# Side-chain swaps in a minibinder against a DUF305 protein

The target is a DUF305 domain-containing protein from *Caulifigura coniformis*, possibly one domain of the full protein. The binder has 93 residues.

Target sequence: MVKSMSEMNDMMAKHLGKKDPEFEKRFIDLMIPHHEGAVVMAQQALKEANRPELKKMAEEIIAAQEKEIEQLKKWRRDWYGQKQP

Starting binder: SDNAPPSADMKEMLKAQVPQFAAQLKQMKKDAKSAKAKNYVRRAKKVWKEIDREVSRLFTDPGARNGDVNEIMQLISEYNSFVKKHNKVVLAE

Here is the predicted structure of the unmutated complex.
Amino acid sequence: MVKSMSEMNDMMAKHLGKKDPEFEKRFIDLMIPHHEGAVVMAQQALKEANRPELKKMAEEIIAAQEKEIEQLKKWRRDWYGQKQP
Amino acid sequence: SDNAPPSADMKEMLKAQVPQFAAQLKQMKKDAKSAKAKNYVRRAKKVWKEIDREVSRLFTDPGARNGDVNEIMQLISEYNSFVKKHNKVVLAE
């Protein structure tokens, strides 16, 4: 059963949890798909919305969220990307 | 934490997303006119099948852990990246 967005946010925060050696990796791994979902929603707004003000906001959301995704992916690679032998 | 079992609420949330992604794929297929857009639909569907399999394993494998949830989130990111690329192609058409 699909729960409200508020319940989903609470659940993700509980999964993120408290400080431990893997906290920052969990943060990145949760935030990237979250941001990508926001981009997909904004793309749908570009397709379906009539009001130019909303379309402009959707474009700004895409640009900002893509920058954050790029940064998160860079940190993911830099901090965790090397393989152990 | 990563070695703790996933909560029932987390498993149910992930399970609920699988059919939503399937509905999204169906709409993407309807929107895809170019070979490039159709290729992204196929790649997204392949990842969706992996997500479905791994989410089901959270319910059937007593050894499932929060680390498995983290891996499913990485698959969701890969799926979403193909959706974004598909939508970008379709919007440019």

## The site

The site is helical and mixes greasy patches with polar side chains. Binder helix 1 lies against target Met8, Met11, Met12 and His15, and farther along forms a salt bridge with target Lys47. Binder helix 3 runs from target His15 across Leu30, Pro33, Glu36, Val39 and Val40 to Gln43, Leu46 and Lys47.

Every structure, gain, loss and tie described here is computed rather than measured. Each mutant carries swaps in the binder and is compared with the template, the best design up to that point.

## p.Gln74Leu and p.Asn80Leu

On helix 3, Gln74 grazes target Asp29 and Arg76, while Asn80 touches target Glu36 and hydrogen-bonds to the backbone of target Pro33. Our model estimates that the pair boosts binding, and this mutant becomes the template.

Leu74 rests against target Asp29 and Arg76, and Leu80 against target Pro33 and Glu36. Added nonpolar contact may outweigh the hydrogen bonds lost from binder positions 80 and 77, though neither swap can be credited alone.

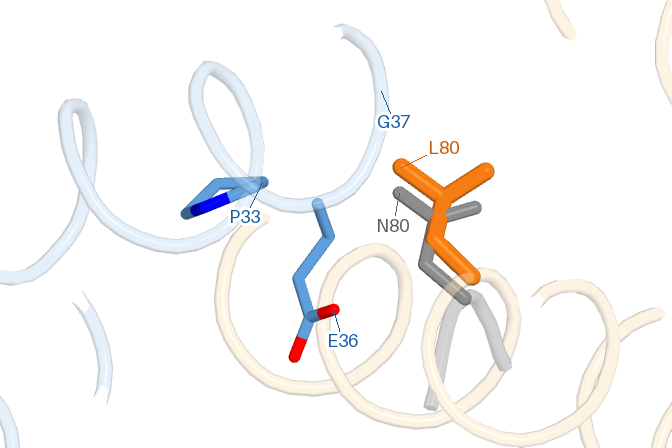
The p.Asn80Leu swap, old side chain gray and new orange, with target Pro33, Glu36 and Gly37 in blue. Here and below, any dashes link polar atoms that lie close in one sampled model; only those that persist from model to model count as bonds in the text.

## p.Asp9Glu and p.Ala16Leu

On helix 1, Asp9 touches target Met11 and Ala16 just reaches target Met1. This mutant is predicted to bind about as well as the template, which stays. Both longer side chains keep the old contacts, apparently finding nothing more to grip.

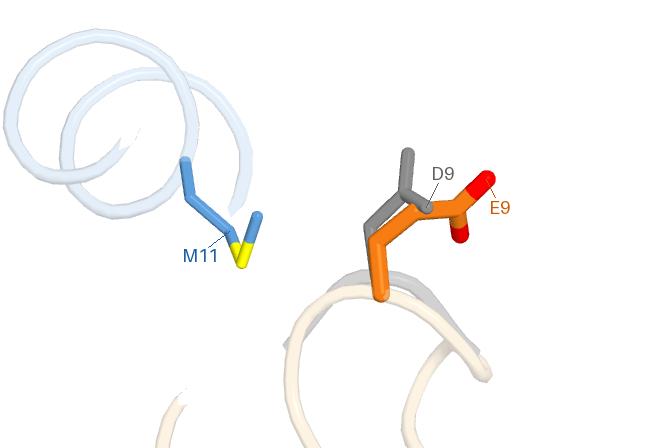
The p.Asp9Glu swap beside target Met11.

## p.Leu91Glu

Leu91, near the end of helix 3, sits against target Gln43, Leu46 and Lys47. Against the template, p.Leu91Glu loses on predicted affinity and is dropped. Glutamate only brushes target Leu46. Despite the nearby lysine, this patch seems to favor a hydrocarbon side chain over a negative charge.

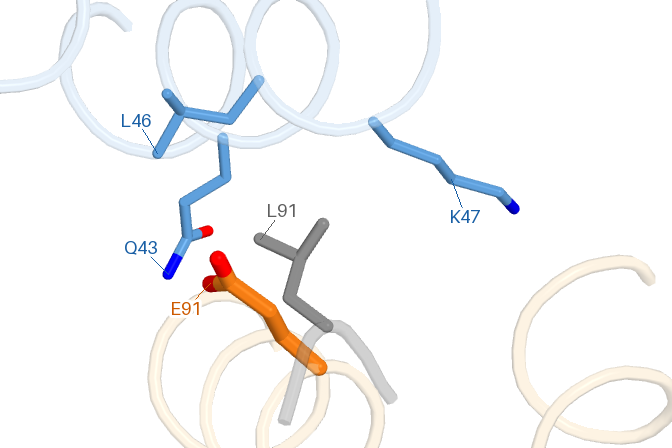
The p.Leu91Glu swap with target Gln43, Leu46 and Lys47.

## p.Met73Phe

Met73 on helix 3 contacts target Met12, Leu30 and Pro33. Predicted affinity for p.Met73Phe is improved, and Phe73 joins the template.

The ring keeps target Met12 and Leu30 and trades Pro33 for His15, while binder Gln17 gains contact with target Met8. A broad, rigid ring plausibly fills this largely nonpolar patch better than flexible methionine.

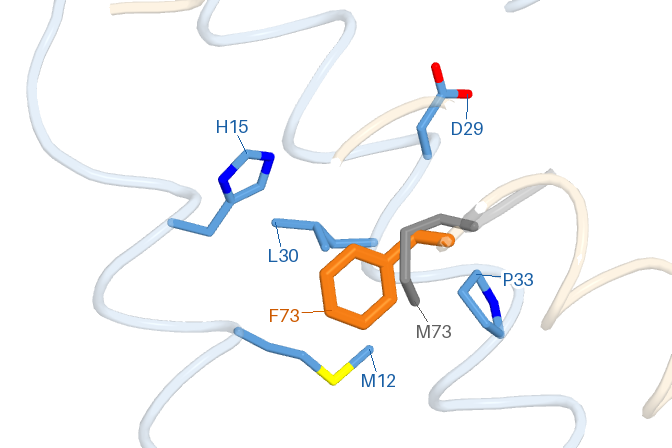
The p.Met73Phe swap among target Met12, His15, Leu30 and Pro33.

## p.Met13Phe and p.Phe73Leu

Met13 on helix 1 touches target Glu7, Met8 and Met11, and Phe73 touches target Met12, His15 and Leu30. The computed binding call for the pair is a loss, so the template stands.

Phe13 meets target Met8, Met11 and Met12, but Leu73 retains only target Leu30. Leucine's shorter reach is a likely cause, although this mutant cannot separate the swaps.

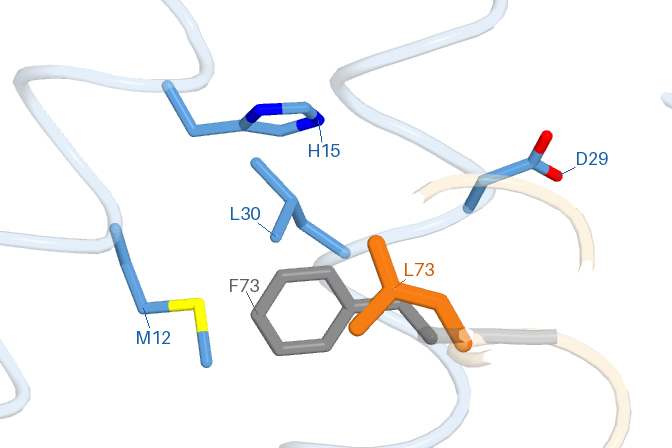
The p.Phe73Leu swap near target Met12, His15 and Leu30.

## p.Ala35Pro

Ala35 on helix 2 makes no lasting contact with the target. Our model estimates that p.Ala35Pro leaves binding about the same, and it is not kept. Proline also stays clear of the target. It can disrupt helices, but no binding cost is apparent here.

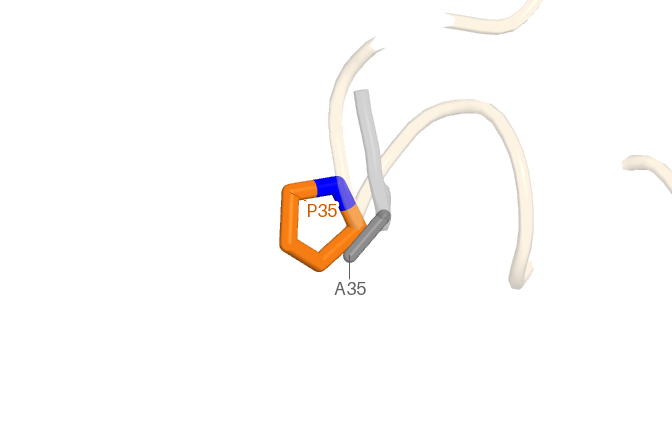
The p.Ala35Pro swap, with no target residue near enough to draw.

## p.Ser77Ile

Ser77 on helix 3 lies against target Pro33. The p.Ser77Ile mutant is predicted to be a far weaker binder than the template and is discarded.

Isoleucine reaches target Ile32 as well as Pro33, but binder Phe73 loses target His15 and binder Met13 loses target Glu7. A branched side chain may be too bulky where the helices approach closely.

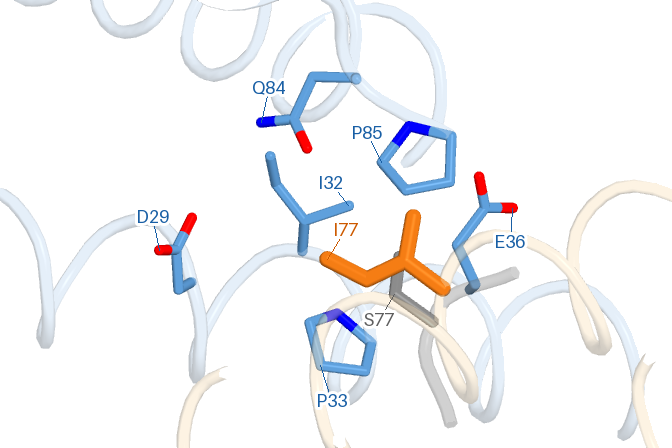
The p.Ser77Ile swap with target Asp29, Ile32, Pro33 and Glu36.

## p.Lys84Ile

Lys84 on helix 3 forms salt bridges with target Glu36 and Glu66, touches target Val39, and hydrogen-bonds through its backbone to target Gln43. The p.Lys84Ile mutant wins on predicted affinity and becomes the template.

Ile84 keeps the backbone bond and nestles against target Glu36, Val39 and Val40. Binder Ser77 now hydrogen-bonds to target Glu36, and binder Lys88 pairs with target Glu66. Isoleucine probably suits the valines, while its neighbors satisfy the acids that lysine leaves behind.

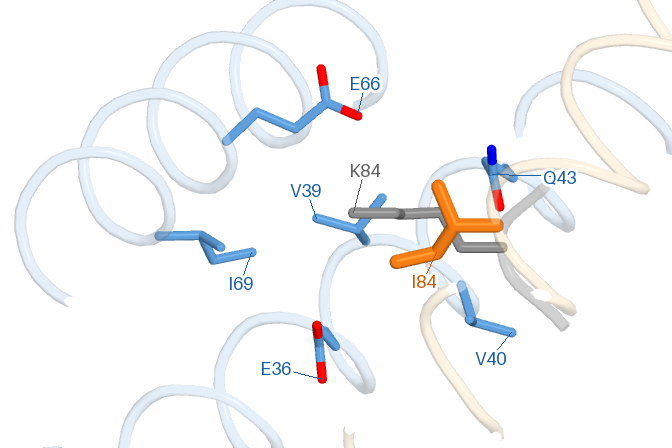
The p.Lys84Ile swap among target Glu36, Val39, Val40, Gln43 and Glu66.

## p.Phe73Met and p.Leu80Asn

Phe73 now contacts target Met12 and Leu30, and Leu80 covers target Pro33 and Glu36. With both starting residues restored, predicted affinity is compromised, and the template stays.

Met73 touches target Leu30 and Pro33 but misses Met12, and Asn80 keeps only target Glu36. Reduced nonpolar coverage at either position could explain the loss.

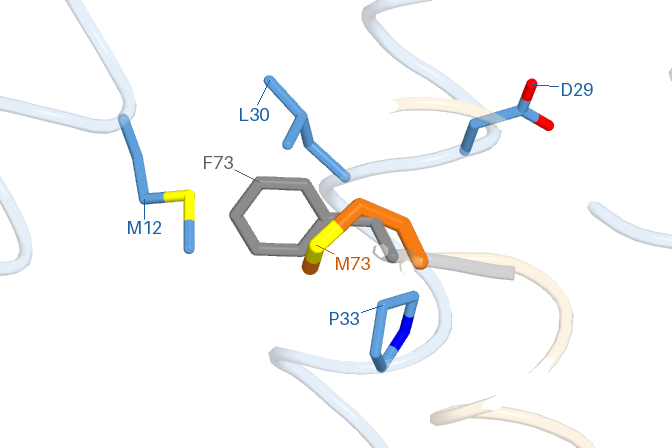
The p.Phe73Met swap near target Met12, Leu30 and Pro33.

## p.Ile84Trp

Ile84 lies against target Glu36, Val39 and Val40. The modelled binding call for p.Ile84Trp is a loss, so isoleucine remains.

Tryptophan keeps the backbone bond to target Gln43 but misses target Val40. Binder Lys88 loses its salt bridge, and binder Leu91 loses target Leu46. The large ring probably fits poorly and unsettles its neighbors.

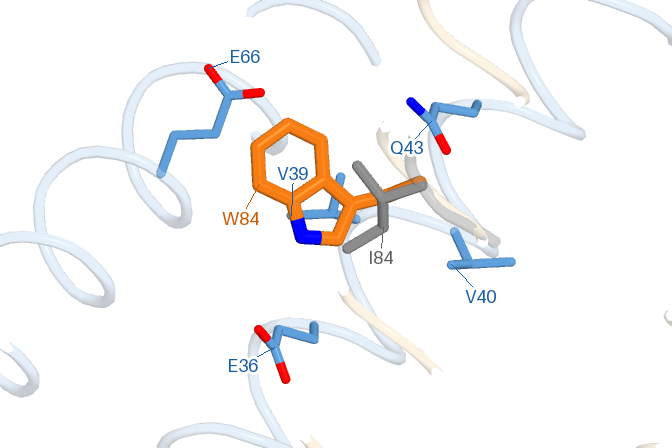
The p.Ile84Trp swap with target Glu36, Val39, Val40, Gln43 and Glu66.

## p.Asp31Asn and p.Asn87Phe

Asp31 on helix 1 forms the salt bridge with target Lys47, and Asn87 on helix 3 hydrogen-bonds to target Gln43. Our model estimates that the pair diminishes binding, and neither swap is kept.

Asn31 still touches target Lys47, and Phe87 meets target Gln43 and Gln44, but both polar bonds are gone. Simple contact seems a poor replacement for one or both.

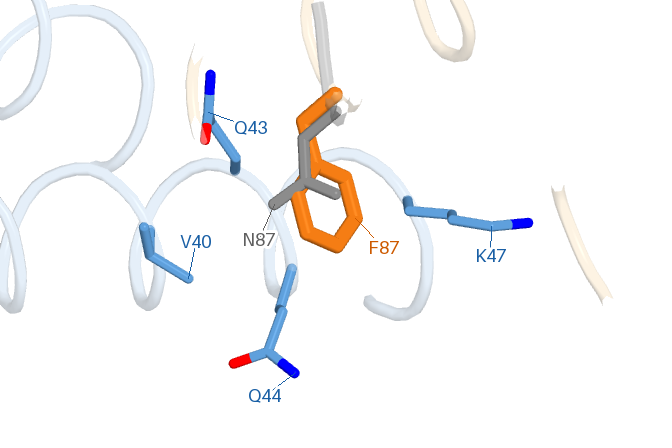
The p.Asn87Phe swap beside target Val40, Gln43, Gln44 and Lys47.

## p.Met10Ile and p.Lys88Leu

Met10 on helix 1 touches target Met11 and His15, while Lys88 on helix 3 pairs with target Glu66. This mutant is expected to be a weaker binder than the template and is set aside.

Ile10 keeps both partners, whereas Leu88 merely skims target Gln43. The missing salt bridge is the likelier cause, though it is not tested alone.

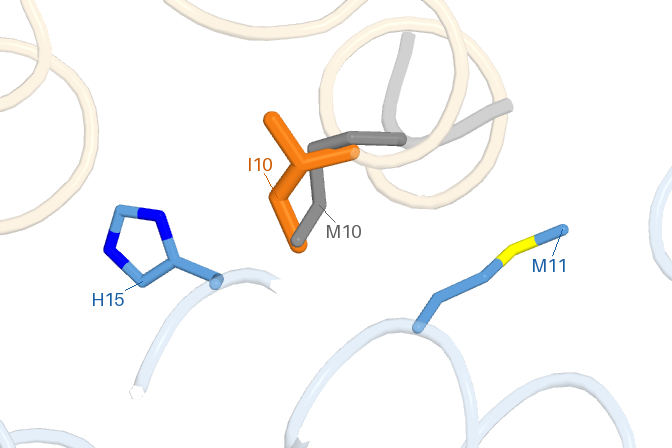
The p.Met10Ile swap with target Met11 and His15.

## p.Asp31Leu and p.Phe73Met

Asp31 pairs with target Lys47, and Phe73 rests on target Met12 and Leu30. The double mutant loses on computed affinity, leaving the template in place.

Leu31 touches the lysine without complementing its charge, and Met73 again trades target Met12 for Pro33. Either change may contribute.

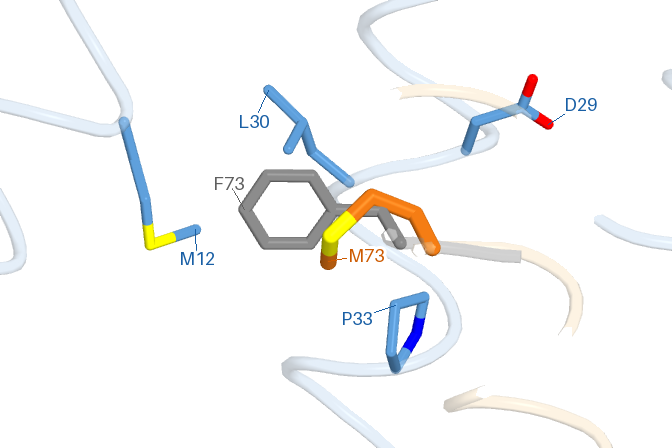
The p.Phe73Met swap among target Met12, Asp29, Leu30 and Pro33.

## p.Met13Phe

In the current template, Met13 touches only target Met8. Predicted affinity for p.Met13Phe is essentially unaltered, and methionine stays.

The ring reaches target Val2, Met8 and Met11, while binder Gln17 loses target Met8, so the effects may cancel. This tie points to Leu73 as the trouble in the earlier mutant containing Phe13, although the template has since changed.

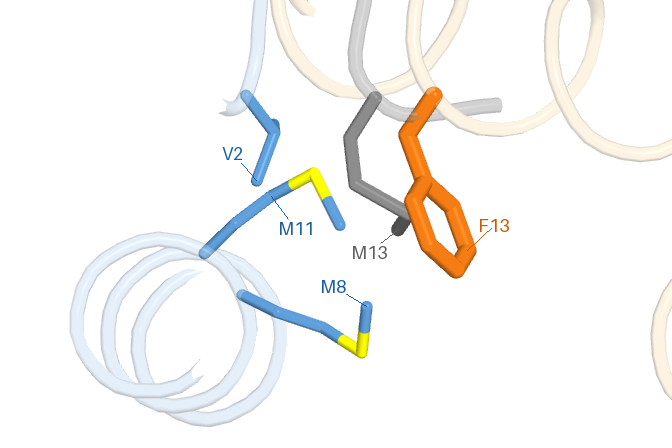
The p.Met13Phe swap near target Val2, Met8 and Met11.

## p.Leu80Asn and p.Lys88Arg

Leu80 covers target Pro33 and Glu36, and Lys88 bridges to target Glu66. The predicted binding call is a loss, and both swaps are dropped.

Arg88 preserves the salt bridge, but Asn80 loses target Pro33, and helix 1 sheds contacts with target Met8 and Met11. Both mutants that restore Asn80 fare worse, which suggests that leucine matters here without proving it.

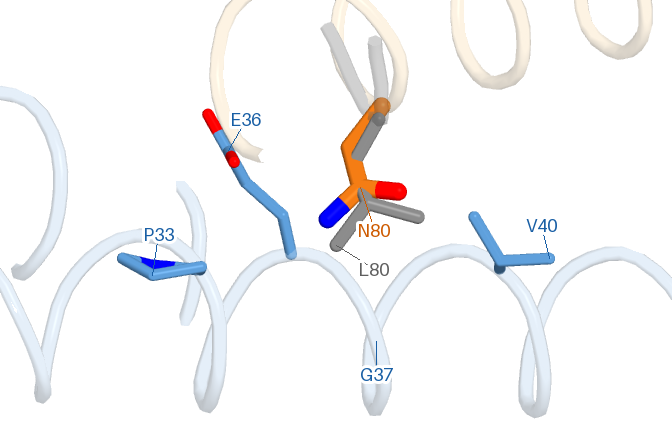
The p.Leu80Asn swap with target Pro33, Glu36, Gly37 and Val40.

## p.Ser77Val and p.Leu91Gly

Ser77 touches target Pro33 and hydrogen-bonds to target Glu36, while Leu91 meets target Gln43, Leu46 and Lys47. Our model estimates that the pair greatly diminishes binding, so the template holds.

Val77 contacts target Ile32, Pro33 and Glu36 but has no hydroxyl for the hydrogen bond. Gly91 loses hold of the target. Crowding at one position and lost contact at the other would both fit the earlier single swaps.

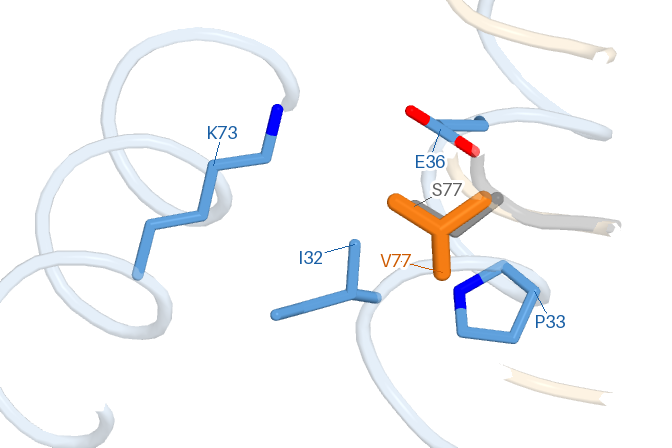
The p.Ser77Val swap beside target Ile32, Pro33 and Glu36.

## p.Gln20Ser

Gln20 on helix 1 has no persistent target partner. The p.Gln20Ser mutant is predicted to be about as effective a binder as the template and is not adopted. Serine finds no partner either. Binder Gln17 and Phe73 lose contact with target Met8 and Met12, respectively, at no evident cost.

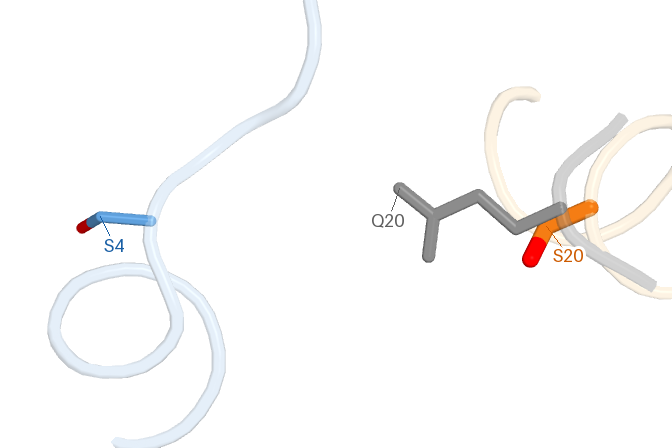
The p.Gln20Ser swap near target Ser4.

## p.Ile76Trp and p.Ser81Asn

On helix 3, Ile76 grazes target Pro33 and Ser81 grazes target Glu36. The pair roughly ties on predicted affinity, and the template is unchanged.

Trp76 settles against target Pro33, while Asn81 only brushes target Glu36 and Lys73. These positions seem to lie at the rim, where extra bulk adds little.

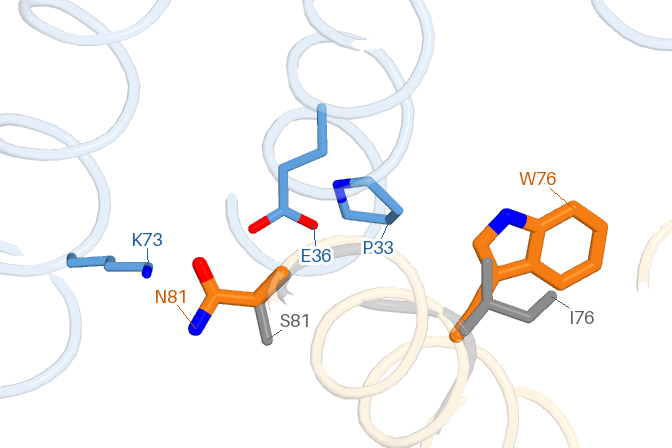
The p.Ile76Trp and p.Ser81Asn swaps with target Pro33, Glu36 and Lys73.

## The resulting design

The best design carries p.Gln74Leu, p.Asn80Leu, p.Met73Phe and p.Lys84Ile, all on helix 3. It is predicted to bind far better than the starting binder, and its interface is modelled with confidence.

Final binder: SDNAPPSADMKEMLKAQVPQFAAQLKQMKKDAKSAKAKNYVRRAKKVWKEIDREVSRLFTDPGARNGDVNEIFLLISEYLSFVIKHNKVVLAE

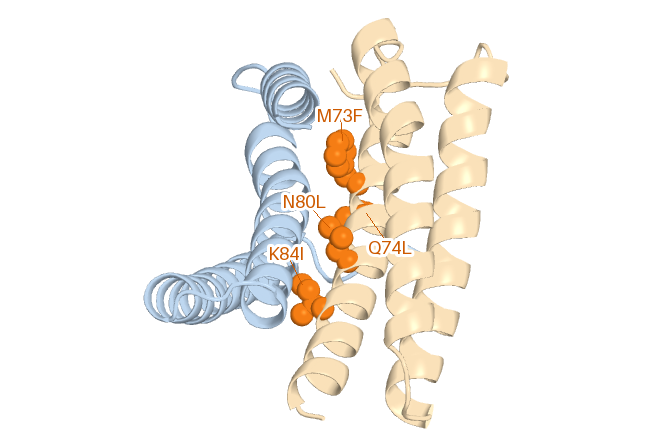
The final complex, target pale blue and binder pale orange, with side chains that differ from the start as orange spheres.

## What this target wants from a binder

The predictions favor a helix 3 with well-fitted nonpolar side chains: phenylalanine at 73 against target Met12 and Leu30, isoleucine at 84 against target Val39 and Val40, and leucine at 91 against target Leu46 and its neighbors. Leucines at 74 and 80 are favored as a pair, with more indirect support for Leu80 over target Pro33. Helix 1 covers the target's methionines, and its position 13 accepts methionine or phenylalanine.

The predictions also favor a small serine at binder position 77. On the less direct evidence of double mutants, they favor keeping binder Asp31, Asn87 and Lys88 as polar partners for target Lys47, Gln43 and Glu66, respectively.

The swaps to avoid in the binder are branched bulk at 77, tryptophan at 84, glutamate or probably glycine at 91, and methionine or probably leucine in place of the ring at 73. The swaps tried at binder positions 9, 16, 20, 35, 76 and 81 offer no predicted gain.